The target is the DUF4351 domain-containing protein from Halanaerobium saccharolyticum.

Target sequence: MREEGKLAGKKEGIREGFLDGRKEGKKEELIETIVRLTTKKLEINSLSPKLEEKLDNTELRTLKIIRDNLLTIESLEDLEEYLN

Starting minibinder: MSEEEIKSRIEFFDILLDKLEEVLKEIEKEKGVDVKELADEVVDFALSNMAKNSGNPDFLEYFKDDLINAVLEVLIDSGFDDPEFFKELKEAL

A model of the two together, with the target as the first chain:
């Protein structure tokens, strides 16, 4: 798995990334991740607009709980139990 | 950001990446699961996300979240749907 040449190349890429200095919103990224991973896990194309609206109105702490338990979610009803 | 701060953050990243590789190898030994491809994909994903967050003063807190998200995505993409394995991996990070 680990080779000295491959690891050295990855460390150099890290240095270049630091110099670029980019920032993005964490809550919005987490919602997009939950949607992407849930649809992939449940083998569906998308979440309903109502369900996405509930996610948009959900606080970050709850979104992290959903992410941490995503592998136990087997249906959209399971996901909705985390939401109000 | 000063050159010393950039160098210090790079050294911290080196330590975290080494720890992630060590954790995944330990799980491979313990569970008998070949995590070689999974570990490589997690490292590549984490490196990509570190570039996005390198100017953030709270970078260390965001980096742990990015690692957890990367692991979860790789496990789902690979069809390795094991909540107990993910819980143990997350706790080791």
């Amino acid at each position: 798995m680990r080779e000295e040449g491959k690891l050295a190349g990855k460390k150099e890429g890290i240095r270049e990334g630091f110099l670029d200095g980019r920032k993005e919103g964490k809550k919005e990224e987490l919602i997009e991740t939950i949607v992407r991973l849930t649809t992939k896990k449940l083998e569906i194309n998308s979440l309903s607009p109502k369900l996405e609206e509930k996610l948009d109105n959900t606080e970050l702490r709850t979104l992290k709980i959903i992410r941490d338990n995503l592998l136990t979610i087997e249906s959209l009803e399971d996901l909705e139990e985390y939401l109000n | 950001m000063s050159e010393e701060e950039i160098k210090s953050r790079i050294e911290f990243f080196d330590i975290l990446l080494d720890k992630l590789e060590e954790v995944l190898k330990e799980i491979e030994k313990e569970k008998g699961v070949d995590v070689k491809e999974l570990a490589d994909e997690v490292v590549d994903f984490a490196l990509s996300n570190m570039a996005k967050n390198s100017g953030n003063p709270d970078f260390l807190e965001y980096f742990k979240d990015d690692l957890i998200n990367a692991v979860l995505e790789v496990l789902i993409d690979s069809g390795f749907d094991d909540p107990e394995f993910f819980k143990e991996l997350k706790e080791a990070l």

Every structure and every effect on binding described here was computed, and none was measured.

The first trial made the binder mutations L72→E/P83→A, and predicted binding dropped. L72, in the binder's third helix, had rested against the target's L37, L70, L71 and R67, while P83, in the fourth, had touched the target's L71 and T72. The variant had no reliable docked position. Placing a carboxylate among leucines means stripping away its water, a plausible cost here, though the smaller residue at 83 may also have mattered.

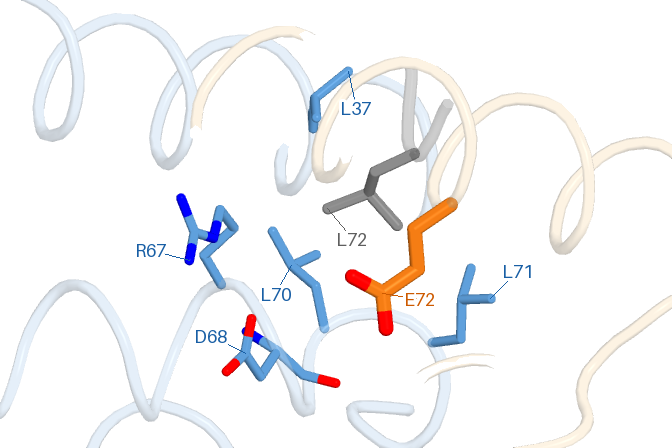
L72→E laid onto the earlier pose near target L37, R67, L70 and L71, with the old side chain gray, the new one orange and the target's residues blue. The close-ups each come from a single predicted structure, whose polar contacts are dashed; the text follows the consensus of the predictions, so the two can differ.

With D40→E/N53→Y in the binder's second helix, modelled binding went up. D40 had formed a salt bridge with the target's K6, and N53 had only grazed its R22. Neither replacement kept a consistent contact. The binder shifted, its K90 gaining a hydrogen bond to the backbone of target D68, while its L47 and P83 lost packing. These contacts did not explain the gain, but the variant became the current lead.

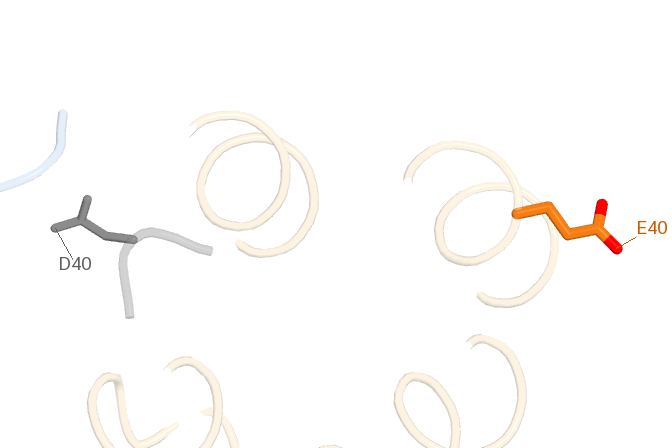
D40→E, with the old binder laid onto the new pose and no target residue close enough to draw.

The E21→D/I76→W variant's affinity was estimated to be far below the current lead's. Binder E21, in the first helix, had no lasting contact to lose, but I76, in the third, had fitted against the target's L37, K40, K41 and L71. No dependable pose emerged. Tryptophan's broad, rigid ring may have been too much for a space that suited isoleucine.

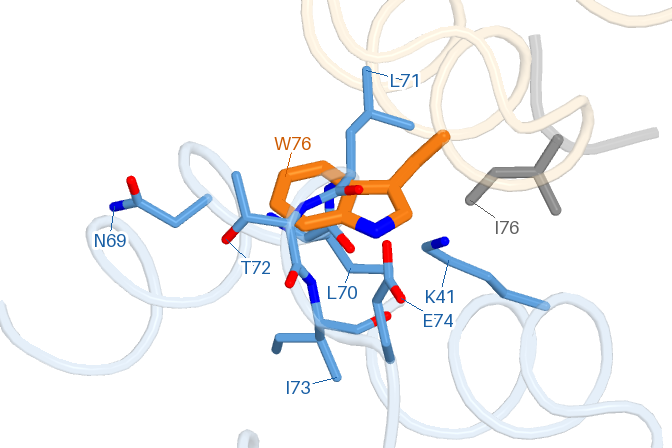
I76→W laid onto the earlier pose near target K41, L70, L71 and T72.

Relative to the current lead, N69→E/D81→E appeared to favor complex formation in the model. In the binder's third helix, N69's hydrogen bond to target R67 became a salt bridge, and E69 also packed against R67 and T33, despite lying near the target's like-charged E29. In the loop after that helix, E81 kept aspartate's salt bridge to target K41 and added contact with L71. Glutamate offers a charge at the end of a longer, partly nonpolar stalk, which may have helped at either site. Both mutations were carried forward.

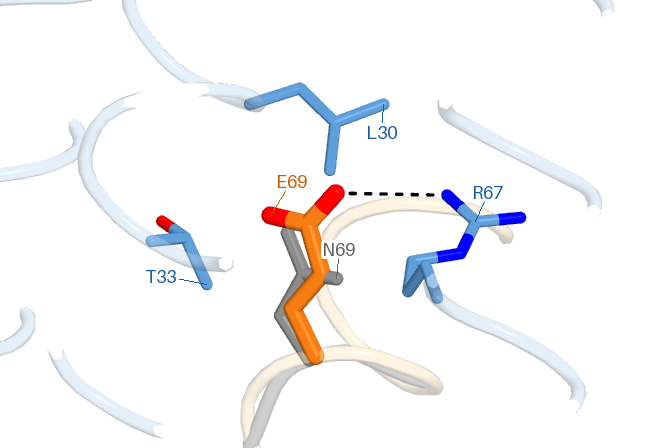
N69→E beside target L30, T33 and R67.

Next came L72→D/E81→S, and computed binding fell sharply. Binder L72 had been lying against target R67 and L71, and E81 had been reaching K41 and L71. The model could not place the variant with confidence. Aspartate brought charge to a greasy spot and serine could not form a salt bridge, so either could have been responsible.

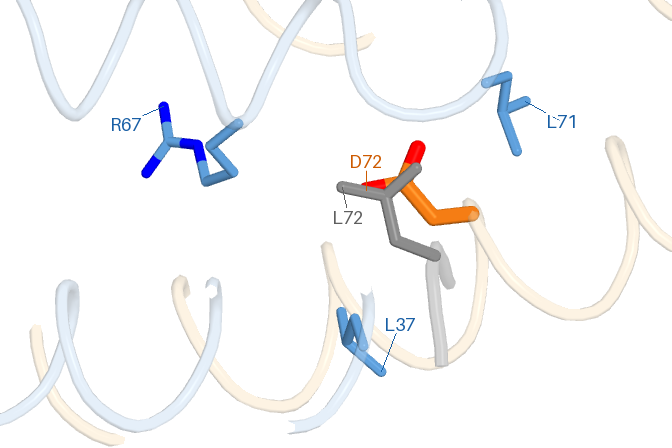
L72→D laid onto the earlier pose near target L37, R67 and L71.

D14→I/D18→Q, in the binder's first helix, sent predicted binding down. Both aspartates had met the target's K11, D14 through packing and D18 through a salt bridge. Their neutral replacements held no regular contact. The binder moved, regaining P83's packing on target L71 and T72 and a salt bridge from K90 to target D68, but that apparently did not make up for removing negative charge beside a lysine.

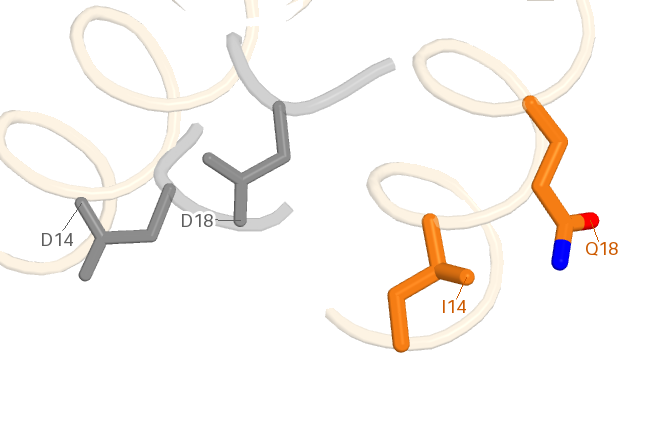
D14→I/D18→Q, with the old binder laid onto the new pose and no target residue close enough to draw.

For I10→H/L72→E, estimated affinity was much lower than the current lead's. The binder's I10 had leaned on target R15 from the first helix, and L72 on R67 and L71. Again no convincing complex formed. An acid at 72 had now accompanied a loss with three different partner mutations, which strongly suggested that this position needed to stay nonpolar.

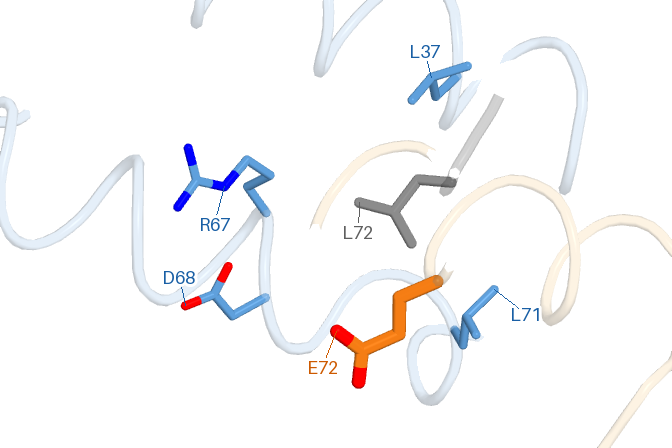
L72→E laid onto the earlier pose near target L37, R67, D68 and L71.

I6→K/V42→F seemed to leave predicted complex formation about where it was. In the binder's first helix, I6 had packed against target R22, whereas K6 only brushed L19. Position 42, in the second helix, had no stable contact with either side chain. As the pose adjusted, binder E73 lost its salt bridge to target K40 but touched I14, binder D66 paired with R22, and binder I10 met L19. The changes may have cancelled out, and the current lead stayed.

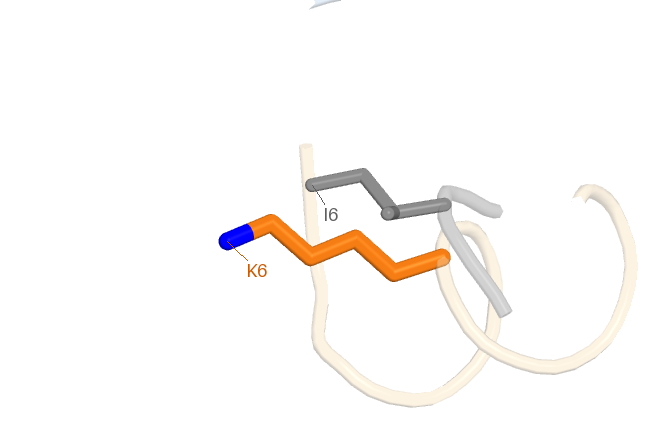
I6→K, with the old binder laid onto the new pose and no target residue close enough to draw.

The next trial tried I10→K/L17→K, and binding held roughly steady, according to the model. These first-helix residues had packed against the target's R15 and I14, respectively, and neither lysine kept a persistent contact. Binder D66 also ceased to sit near the target's like-charged E29. The two hydrophobic contacts therefore looked dispensable, but the mutations were not kept.

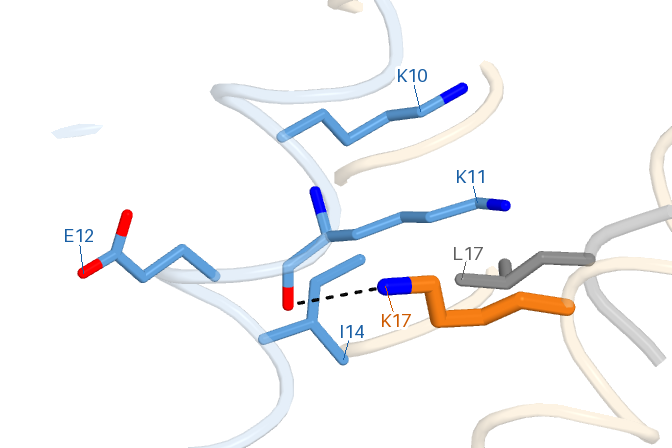
L17→K beside target K10, K11, E12 and I14.

With I6→K/I68→M, computed binding went down. Binder I6 lost its contact with target R22, and in the third helix M68 failed to reproduce I68's packing on target R67. In the shifted pose, binder E69 left target T33, although L72 and P83 picked up contacts around the target's L70 to T72. Since I6→K had been tolerated in another pairing, methionine was the likelier culprit, perhaps being too flexible to support the arginine as branched isoleucine had.

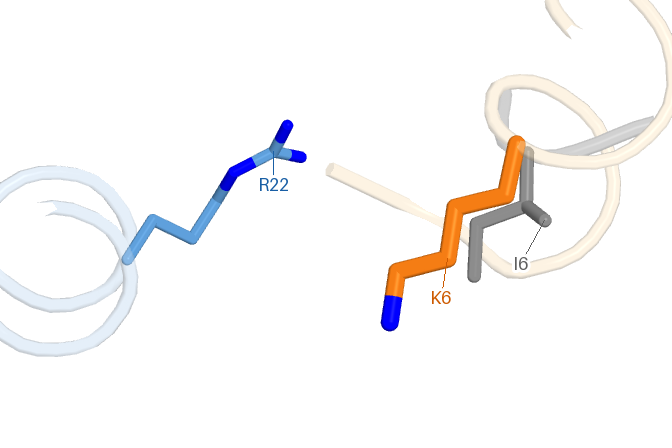
I6→K near target R22, with the old binder laid onto the new pose.

The D65→E/E81→A variant was estimated to bind more weakly than the current lead. In the binder's third helix, D65 had bridged the target's K64 and R67, but E65 paired with R67 alone. A81 gave up glutamate's contacts with target K41 and L71, and binder Y62 slid from target K26 to K23. Each mutation removed a salt bridge, so the blame could not be assigned, but lengthening an acid was evidently no general recipe.

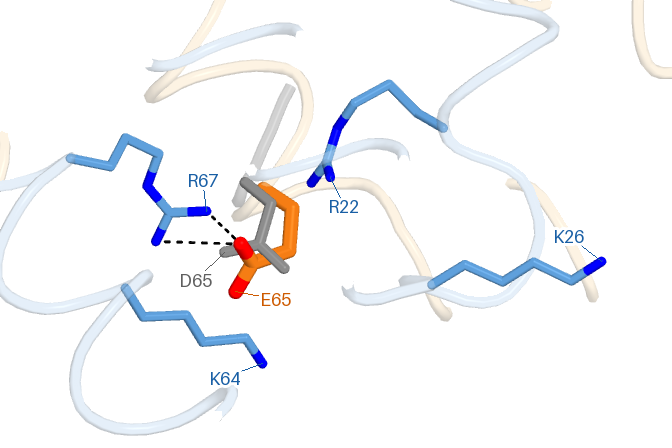
D65→E beside target R22, K26, K64 and R67.

Compared with the current lead, E73→M/F86→Y appeared to disfavor the modelled complex. In the binder's third helix, M73 kept glutamate's packing on target L37 but lost its salt bridges to R36 and K40. In the fourth, Y86 retained phenylalanine's contacts with target D68 and L71 and added a hydrogen bond to D68. Binder K90 also paired with D68 as the pose moved. The lost charge at 73 may have outweighed these additions.

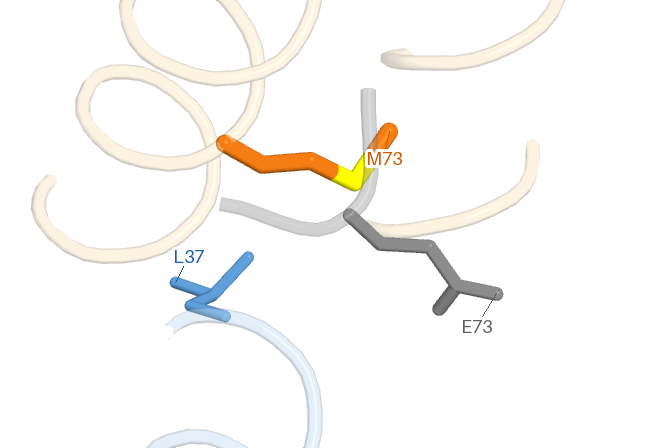
E73→M near target L37, with the old binder laid onto the new pose.

On trying E69→D/D77→K, predicted binding dropped steeply. The shorter binder D69 still made a salt bridge with target R67, but no longer packed against it or T33. Further along the third helix, D77 had paired with target K40 and touched K10, whereas K77 scarcely reached either. The binder shifted, gaining some packing through L72 and P83, while its E73 and I76 also let go of K40. Repulsion between lysines was a likely cause, possibly compounded by the shorter reach at 69.

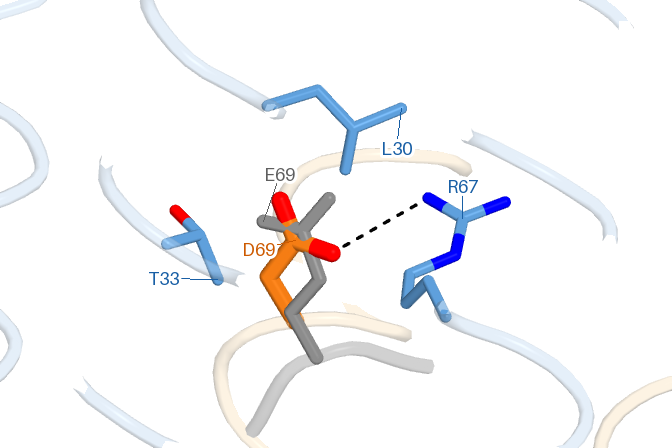
E69→D beside target L30, T33 and R67.

E61→D/F86→L on the binder brought modelled binding up. In the third helix, E61 had made no lasting contact, while D61 formed a hydrogen bond through its backbone to target K26. The smaller L86 stayed on target L71 but no longer pressed against D68. In the new pose, binder R9 paired with target E29, I10 met L19, L72 reached L70, and D66 was no longer close to E29. The benefit may have come from this reseating, with neither mutation separable from the other. This variant became the current lead.

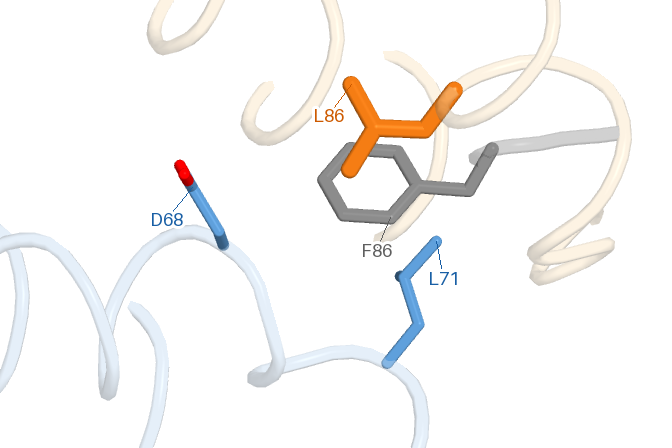
F86→L beside target D68 and L71.

The affinity estimated for L24→V/P83→T was far lower than the current lead's. Binder L24, in the first helix, had no regular target contact, and P83 only skimmed target L71, yet the variant found no trustworthy pose. Contacts did not account for so large a loss, and a disturbance of the binder's own fold was one possibility.

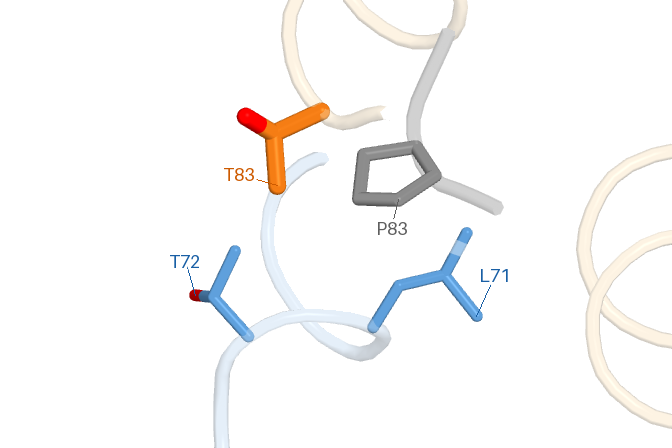
P83→T laid onto the earlier pose near target L71 and T72.

I68→M/E69→N seemed, by prediction, to strongly disfavor complex formation. Binder I68 and E69 had both packed against target R67, with E69 also pairing with its charge. The variant could not be docked with any certainty. Changing these neighbors together probably left the arginine without its nonpolar support or this acidic partner.

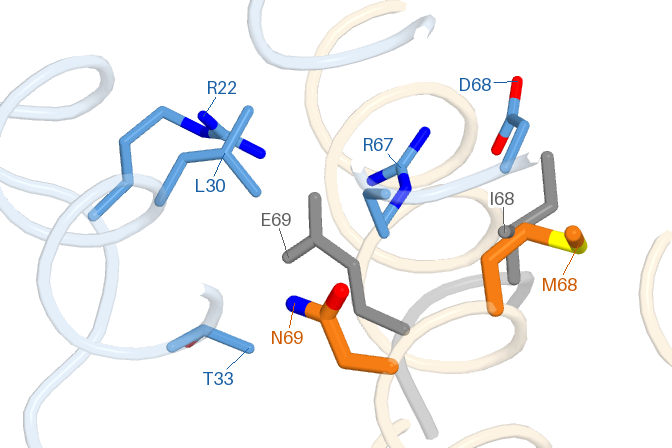
I68→M/E69→N near target L30, T33, R67 and D68.

Another trial combined L17→K/E69→N, and computed binding fell a long way. Binder K17 lost leucine's contact with target I14, and N69 offered target R67 only a hydrogen bond in place of packing and a salt bridge. The pose moved, separating binder D18, E21 and D61 from target K11, L7 and K26, respectively. L17→K had been tolerated in an earlier lead, so suspicion fell mainly on the loss of glutamate at 69.

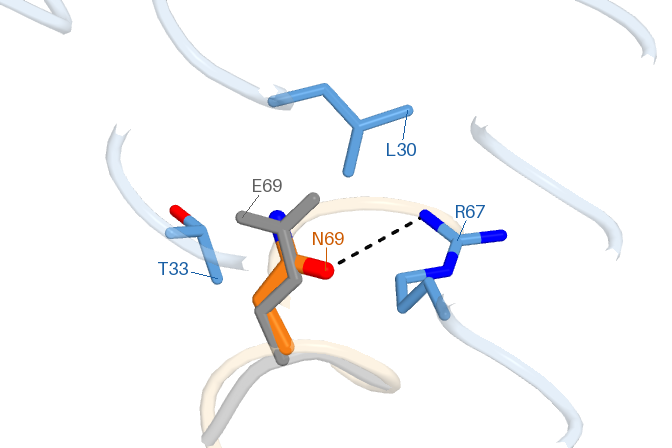
E69→N near target L30, T33 and R67, with the old binder laid onto the new pose.

With R9→L/D66→P, predicted binding was sharply down. Both binder positions still touched target F18, but L9, in the first helix, could not keep arginine's salt bridge to target E29. Binder D61 and Y62 lost target K26, and D77 lost I14, while P83 gained T72. Proline lacks the backbone hydrogen that a helix relies on, so it may have distorted the third helix, adding to the cost of the missing charge pair.

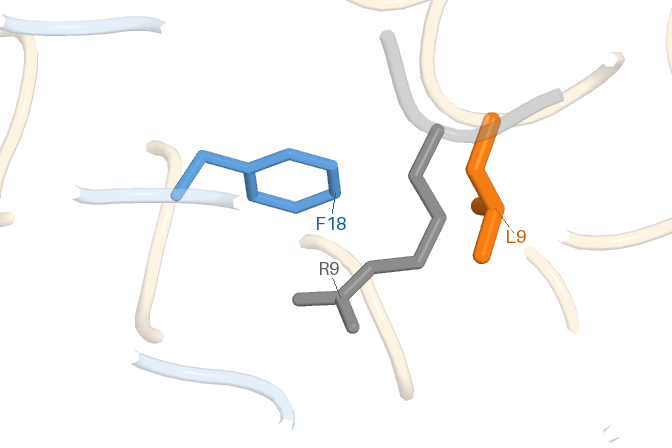
R9→L near target F18, with the old binder laid onto the new pose.

The best design overall carried D40→E/N53→Y/E61→D/N69→E/D81→E/F86→L. It was predicted to bind far better than the starting minibinder, with a confidently modelled interface.

Final sequence: MSEEEIKSRIEFFDILLDKLEEVLKEIEKEKGVDVKELAEEVVDFALSNMAKYSGNPDFLDYFKDDLIEAVLEVLIDSGFEDPEFLKELKEAL

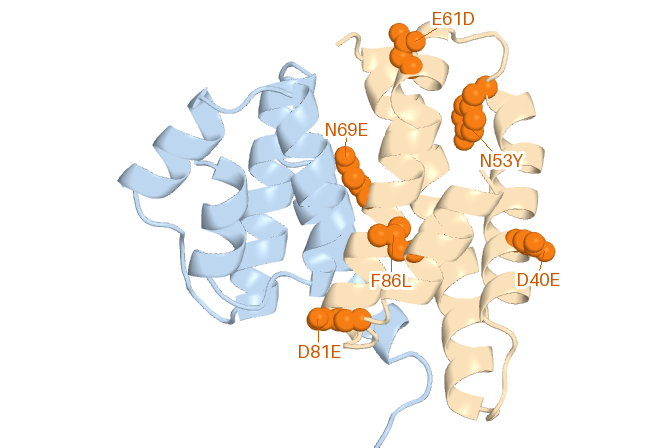
The final complex, with the target pale blue, the binder pale orange and the side chains that differ from the start as orange spheres.

The predictions favor a binder that covers this target's exposed leucines with aliphatic side chains and meets the surrounding lysines and arginines with acids. The third helix carries most of that interface. Binder L72 and I76 cover the target's L37, L70 and L71 between them, and L86 joins in from the fourth helix. Target R67 appears to want both packing and charge, supplied by isoleucine at binder position 68, glutamate at 69 and aspartate at 65, which also reaches K64. Binder E73, D77 and E81 pair with target R36, K40 and K41, respectively. From the first helix, D14 and D18 meet target R15 and K11, R9 pairs with E29, and F13, never varied, lies on I14 and F18. Positions 6, 10 and 17 look more forgiving.

Because mutations always came in pairs, each single-site preference is an inference. With that caveat, the predictions argue against acids at binder position 72, tryptophan at 76, methionine at 68, shorter side chains at 69, lysine at 77 and proline at 66. They also favor keeping P83, and keeping the negative charges that face the target's basic residues.